# A nanobody against a heavy metal-binding domain protein

A phenylalanine sat on one of the target's helices, and the starting nanobody surrounded it with side chains from CDR1 and CDR3. The target was a heavy metal-binding domain-containing protein from Cellvibrionales, possibly just one domain of it. All structures and binding effects described here were computed, and none was measured.

Target sequence: MPFITDAQFADRTILRTIGVVQGSTVRSKSLPAELSSDHVTLPGAELVTFTADLSEARSQAVDRMKIQAFIQGANAVVSTHFNTSMIDLGATEILVYGTAVIVASPTI

Starting nanobody: QVQLQESGGGLVQAGGSLRLSCVASGRTFDDMINVWFRQAPGKERKFVAAILHDYTLYAESVKGRFTISRDNAKNTVHLQMNSLKPEDTAVYYCHSLDTRTADAYWGKGTQVTVSS

Numbering runs sequentially along each chain and follows no antibody scheme.

That phenylalanine, the target's Phe70, shared a helical face with Asp63, Arg64, Lys66, Ile67 and Ile71. The nanobody's CDR2 lay along the helix, while CDR3 reached across to the target's Met1, Pro2, Arg12 and Asn75. Each variant carried a single edit to the current lead and was compared with it, beginning with the starting design.

## CDR3 and CDR1 near the target's N-terminus

Ala102Gly removed the methyl group from a CDR3 residue that rested against the target's Pro2 and Asn75. The edit was predicted to weaken binding and was dropped. No reliable binding mode emerged. Glycine offers no side chain for packing and frees the backbone, and either effect could have unsettled the loop.

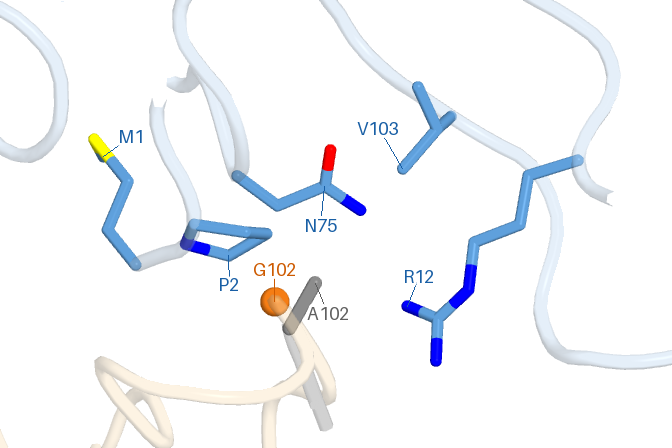
Ala102Gly near the target's Pro2 and Asn75, with the old side chain in gray, the new residue in orange and target residues in blue. Dashes in these pictures mark polar contacts in a single prediction; the text follows the consensus of the predictions, so the two can differ.

Ile33Glu put an acid in CDR1, where isoleucine had leaned on the target's Lys66 and Phe70. This variant was predicted to bind far more tightly and became the current lead. Glu33 formed a salt bridge with Lys66, lay against Met1 and hydrogen-bonded to its backbone. The carboxylate probably suited this spot because it could satisfy charged and polar groups that a hydrocarbon could not.

The surrounding interface shifted too. The binder's Phe37, Phe47 and Tyr55 gained contact with the target's Phe70, Ile67 and Ser59, respectively. Meanwhile, the binder's His53 lost its hydrogen bond to Asp63, and its Thr99 lost both packing and a backbone hydrogen bond with Met1.

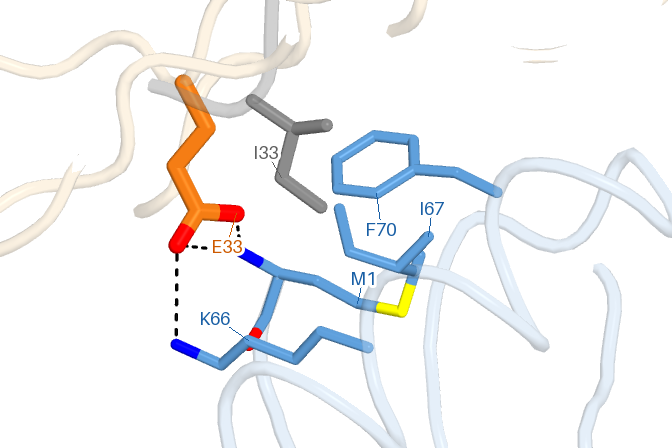
Ile33Glu beside the target's Met1, Lys66, Ile67 and Phe70.

## The helical face and its edge

Leu52Lys placed a positive charge in CDR2, where leucine had packed against the target's Asp63 and Lys66. It was computed to be strongly unfavorable, and leucine stayed. The complex could not be modelled with confidence. Although Asp63 might seem an inviting partner, lysine gave up leucine's branched, nonpolar shape and may also have been repelled by Lys66.

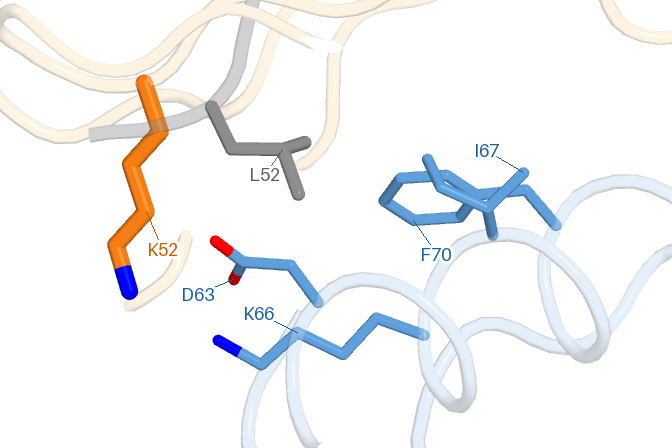
Leu52Lys with the target's Asp63, Lys66, Ile67 and Phe70.

His95Leu exchanged a CDR3 ring that touched the target's Phe70 for an aliphatic side chain. The variant underperformed badly in silico and was set aside. Leu95 still reached Phe70, and the binder's Leu57 traded contact with Arg64 for contact with Ile67. These small shifts did not explain the loss, though histidine's flat shape or polarity may have mattered.

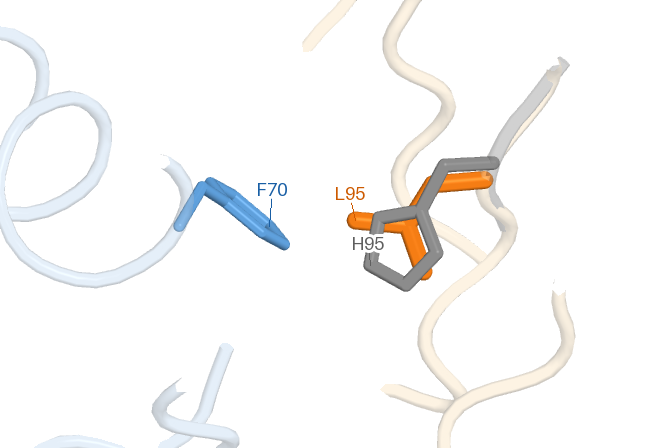
His95Leu next to the target's Phe70.

Asp103Pro altered a CDR3 residue that hydrogen-bonded to Ser105, near the target's C-terminus. The edit was predicted to be highly deleterious and was not kept. No dependable docking arrangement was found. Proline lacks both a polar side chain and a backbone NH, and its ring restricts the chain, so it plausibly cost the hydrogen bond and distorted the loop.

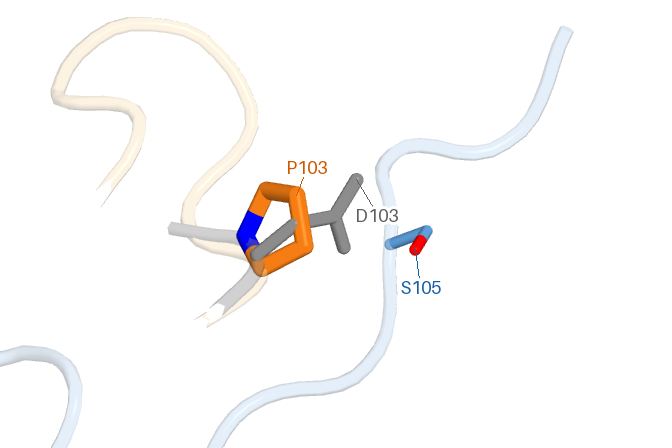
Asp103Pro near the target's Ser105, with the variant laid onto the earlier design's pose.

Ala50Ser added a hydroxyl to a CDR2 residue that only grazed the target's Ile67. Predicted binding weakened sharply, so alanine remained. The variant had no well-defined placement on the target. A hydroxyl beside isoleucine may give up water without finding a new partner, or it may have disturbed the nanobody's own packing.

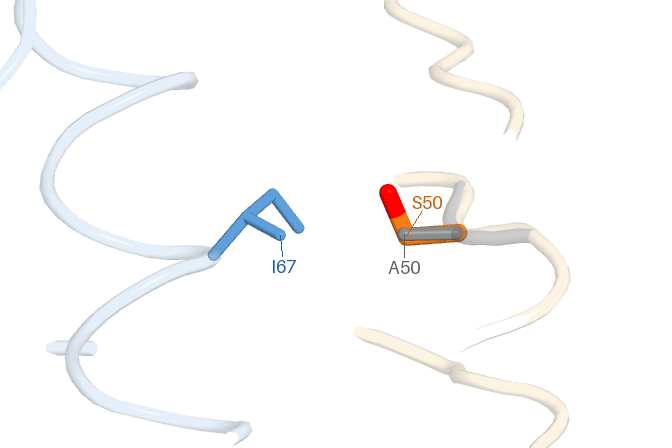
Ala50Ser near the target's Ile67, with the variant superimposed on the earlier design's pose.

## CDR3 along Asn75

Ala102Gly was then tried in the lead that carried Glu33. Here the alanine packed against the target's Pro2 and Asn75 and also made a backbone hydrogen bond to Asn75. This time the edit was computed to be very unfavorable, and it was again discarded. As before, the binding mode was uncertain, suggesting that the position needed a side chain in either background.

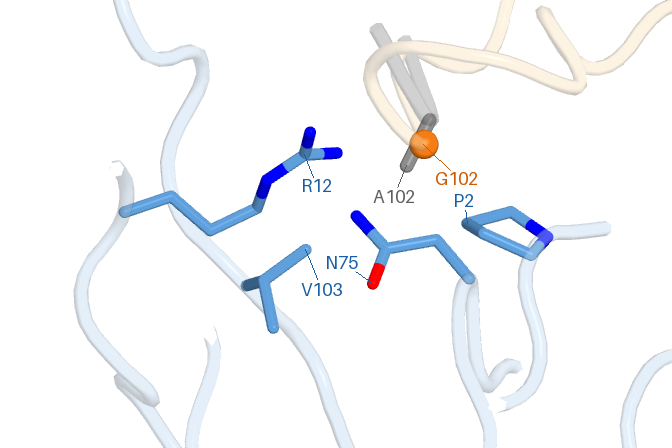
Ala102Gly among the target's Pro2, Arg12, Asn75 and Val103.

Ala102Ser gave the same residue, with its contacts to Pro2 and Asn75, a hydroxyl. The edit was predicted to be about neutral, and the current lead was unchanged. Serine preserved alanine's interactions and added a hydrogen bond to the backbone of Asn75, while the binder's Glu33 picked up contact with Phe70. The new bond may merely have repaid the cost of taking the hydroxyl out of water. Alanine and serine both have the beta carbon that glycine lacks, which was probably the useful feature.

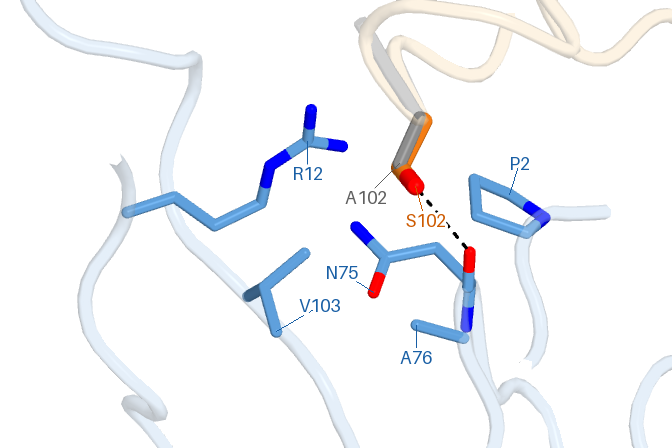
Ala102Ser with the target's Pro2, Arg12, Asn75, Ala76 and Val103.

Ala104Thr enlarged a CDR3 residue that had no consistent contact with the target. The variant outperformed the current lead in silico and replaced it. Thr104 just brushed the target's Asn75. Elsewhere, the binder's Leu57 gained contact with Ile67 and its Tyr55 lost contact with Ser59. So light a touch hardly accounted for the gain, and the branched threonine may instead have helped steady CDR3.

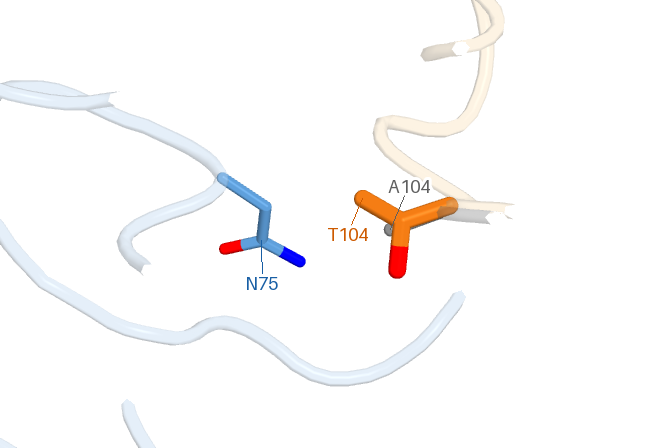
Ala104Thr beside the target's Asn75.

## Around Ile67 and Phe70

Ala50Asn introduced an amide at the CDR2 position that lightly touched the target's Ile67. The variant was predicted to bind much more weakly and was rejected. It yielded no trustworthy model of the complex. Asparagine and serine are both larger and more polar than alanine, so either crowding or an unpaired polar group could explain the two results.

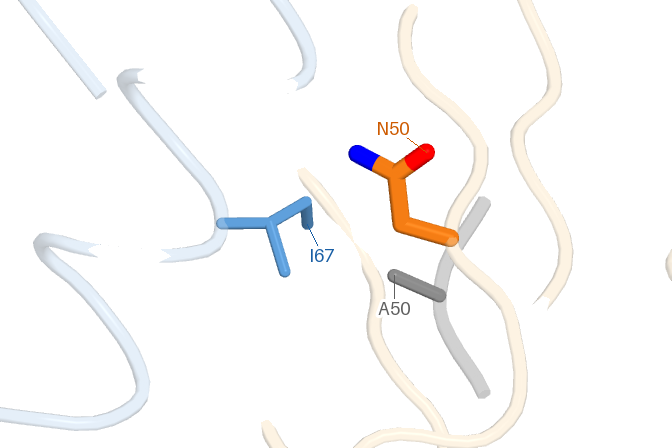
Ala50Asn near the target's Ile67.

Val35Asn made a CDR1 residue polar where it had pressed against the target's Phe70. The computed effect was severely unfavorable, and valine was retained. The nanobody's position could no longer be assigned reliably. Asparagine is close to valine in size, which suggested that the nonpolar, branched surface was what suited the aromatic ring.

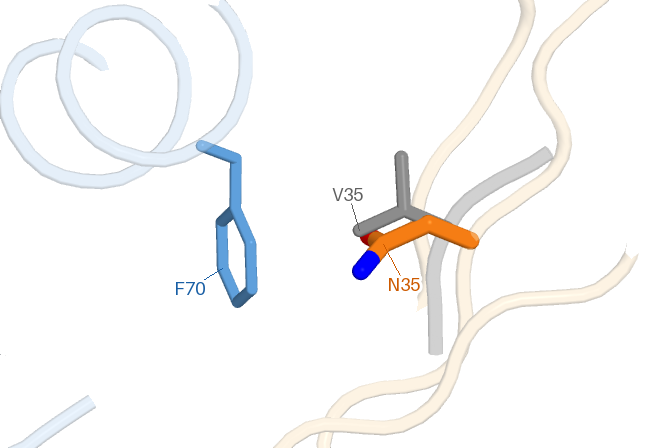
Val35Asn near the target's Phe70, with the variant overlaid on the earlier design's pose.

Leu52Gly deleted the CDR2 side chain that, in this lead, spanned the target's Asp63, Lys66 and Ile67. It was predicted to weaken binding and was not carried forward. The nanobody adopted a different pose, in which Gly52 made no lasting contact with the target. Together with the lysine variant, this implied that leucine's nonpolar bulk helped seat CDR2 on the helix.

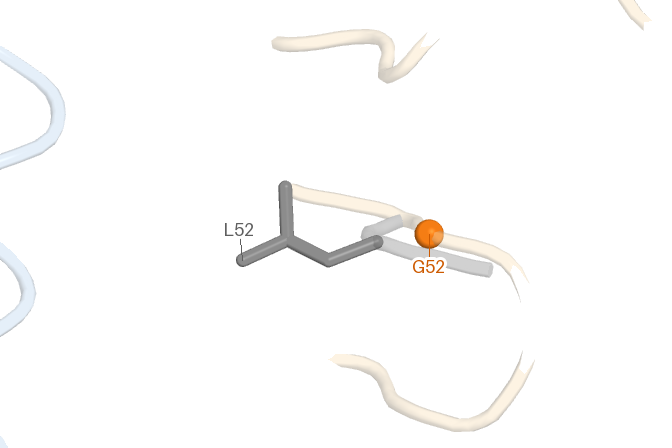
Leu52Gly, with the old binder laid onto the new pose and no target residue close enough to be drawn.

## The Met1 side of the interface

Glu33Thr shortened and neutralized the CDR1 residue that formed a salt bridge with the target's Lys66, touched Met1 and hydrogen-bonded to its backbone. The edit was predicted to be strongly deleterious, so glutamate stayed. No convincing bound arrangement was obtained. Threonine can form hydrogen bonds, but like the original isoleucine it is uncharged and branches near the backbone. The position seemed to call for glutamate's charge, its reach, or both.

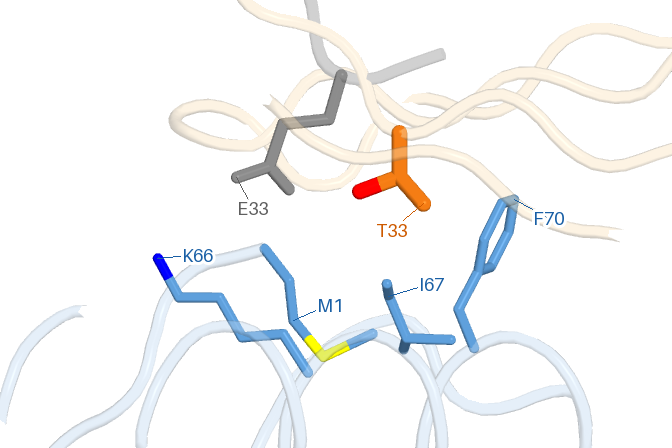
Glu33Thr with the target's Met1, Lys66, Ile67 and Phe70.

Leu97Ile moved a side-chain branch in CDR3, at a residue nestled among the target's Met1, Phe70 and Asn75. The variant underperformed by a wide margin in silico and was dropped. Ile97 touched the same residues, so the contacts offered no explanation. Branching closer to the backbone may have strained the loop or made the fit less snug.

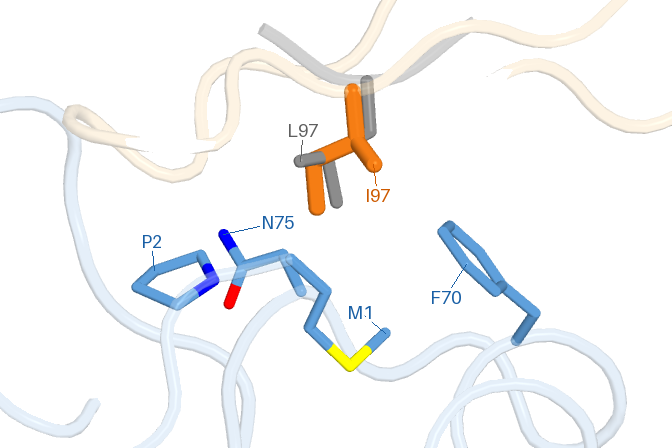
Leu97Ile among the target's Met1, Pro2, Phe70 and Asn75.

## The outer rim

Thr101Trp installed a large aromatic group in CDR3, where threonine lay against the target's Pro106 and made a backbone hydrogen bond to Arg12. It was predicted to weaken binding greatly and was not adopted. Both interactions survived, leaving the cause unclear. The indole found no additional partners, and its bulk may have been awkward for the loop.

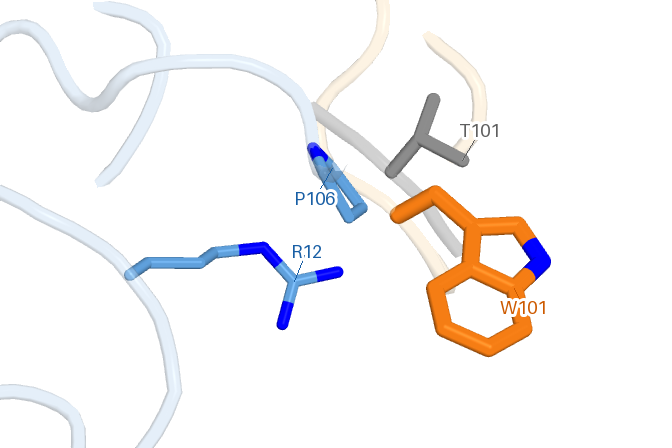
Thr101Trp near the target's Arg12 and Pro106.

Tyr55Lys replaced a CDR2 tyrosine that hydrogen-bonded to the target's Gln60 and rested on Gln60 and Asp63. The edit was predicted to be beneficial, and this variant became the current lead. Lys55 gave up those contacts for a salt bridge with the target's Glu56. A long, flexible cation probably suited this acidic stretch of helix, where it could pair with a carboxylate while staying partly in water.

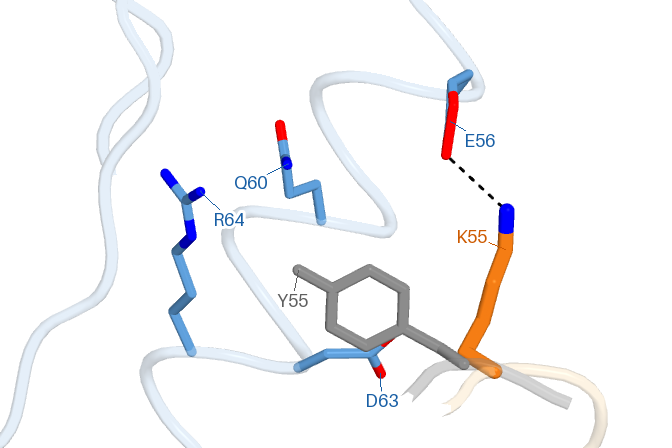
Tyr55Lys with the target's Glu56, Gln60, Asp63 and Arg64.

Thr99Asp put an acid at a CDR3 position that only skimmed the target's Met1 and Pro2. Predicted binding was essentially unchanged, and threonine was kept. Asp99 hydrogen-bonded to the backbone of Met1, but the gain may have been offset by partly desolvating the charge. As with Ser102, an added hydrogen bond did not by itself improve the design.

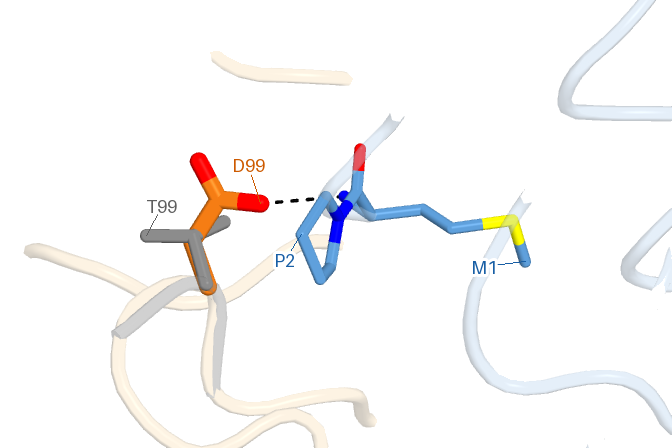
Thr99Asp beside the target's Met1 and Pro2.

## The complete interface

The best design carried Ile33Glu, Ala104Thr and Tyr55Lys. It was predicted to bind far more tightly than the starting nanobody, and its interface was modelled with confidence.

Final nanobody: QVQLQESGGGLVQAGGSLRLSCVASGRTFDDMENVWFRQAPGKERKFVAAILHDKTLYAESVKGRFTISRDNAKNTVHLQMNSLKPEDTAVYYCHSLDTRTADTYWGKGTQVTVSS

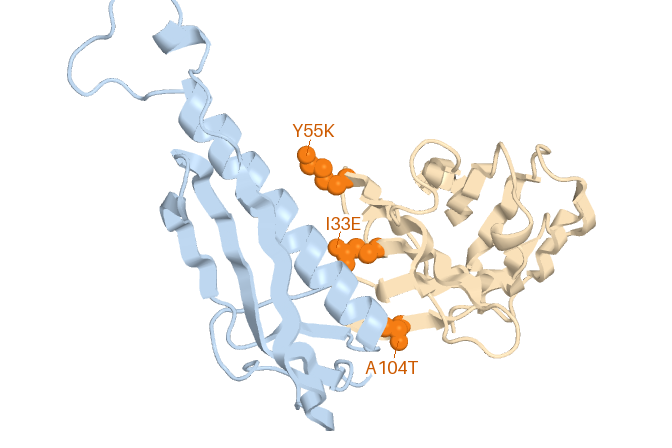
The final complex, with the target in pale blue, the binder in pale orange and side chains that differ from the start as orange spheres.

For this target, the predictions favored a closely fitted, largely nonpolar core. The binder's Val35, His95 and Leu97 met the target's Phe70, while Leu52 and Leu57 covered Ile67. Framework residues Phe37 and Phe47, which were never varied, extended that surface to Ile71. Shape appeared to count as much as hydrophobicity, since neither leucine at 95 nor isoleucine at 97 was an adequate substitute.

Around the core, the predictions favored long charged side chains with nearby partners: the binder's Glu33 for the target's Lys66 and Met1 backbone, and its Lys55 for Glu56. In CDR3, they favored alanine or serine at 102 against Pro2 and Asn75, aspartate at 103 for Ser105, and threonine over alanine at 104. Position 99 accepted threonine or aspartate.

The computed results argued against polar replacements for the binder's Val35 and Ala50, lysine or glycine at 52, and an uncharged, branched residue at 33. In CDR3, they also disfavored tryptophan at 101, glycine at 102 and proline at 103.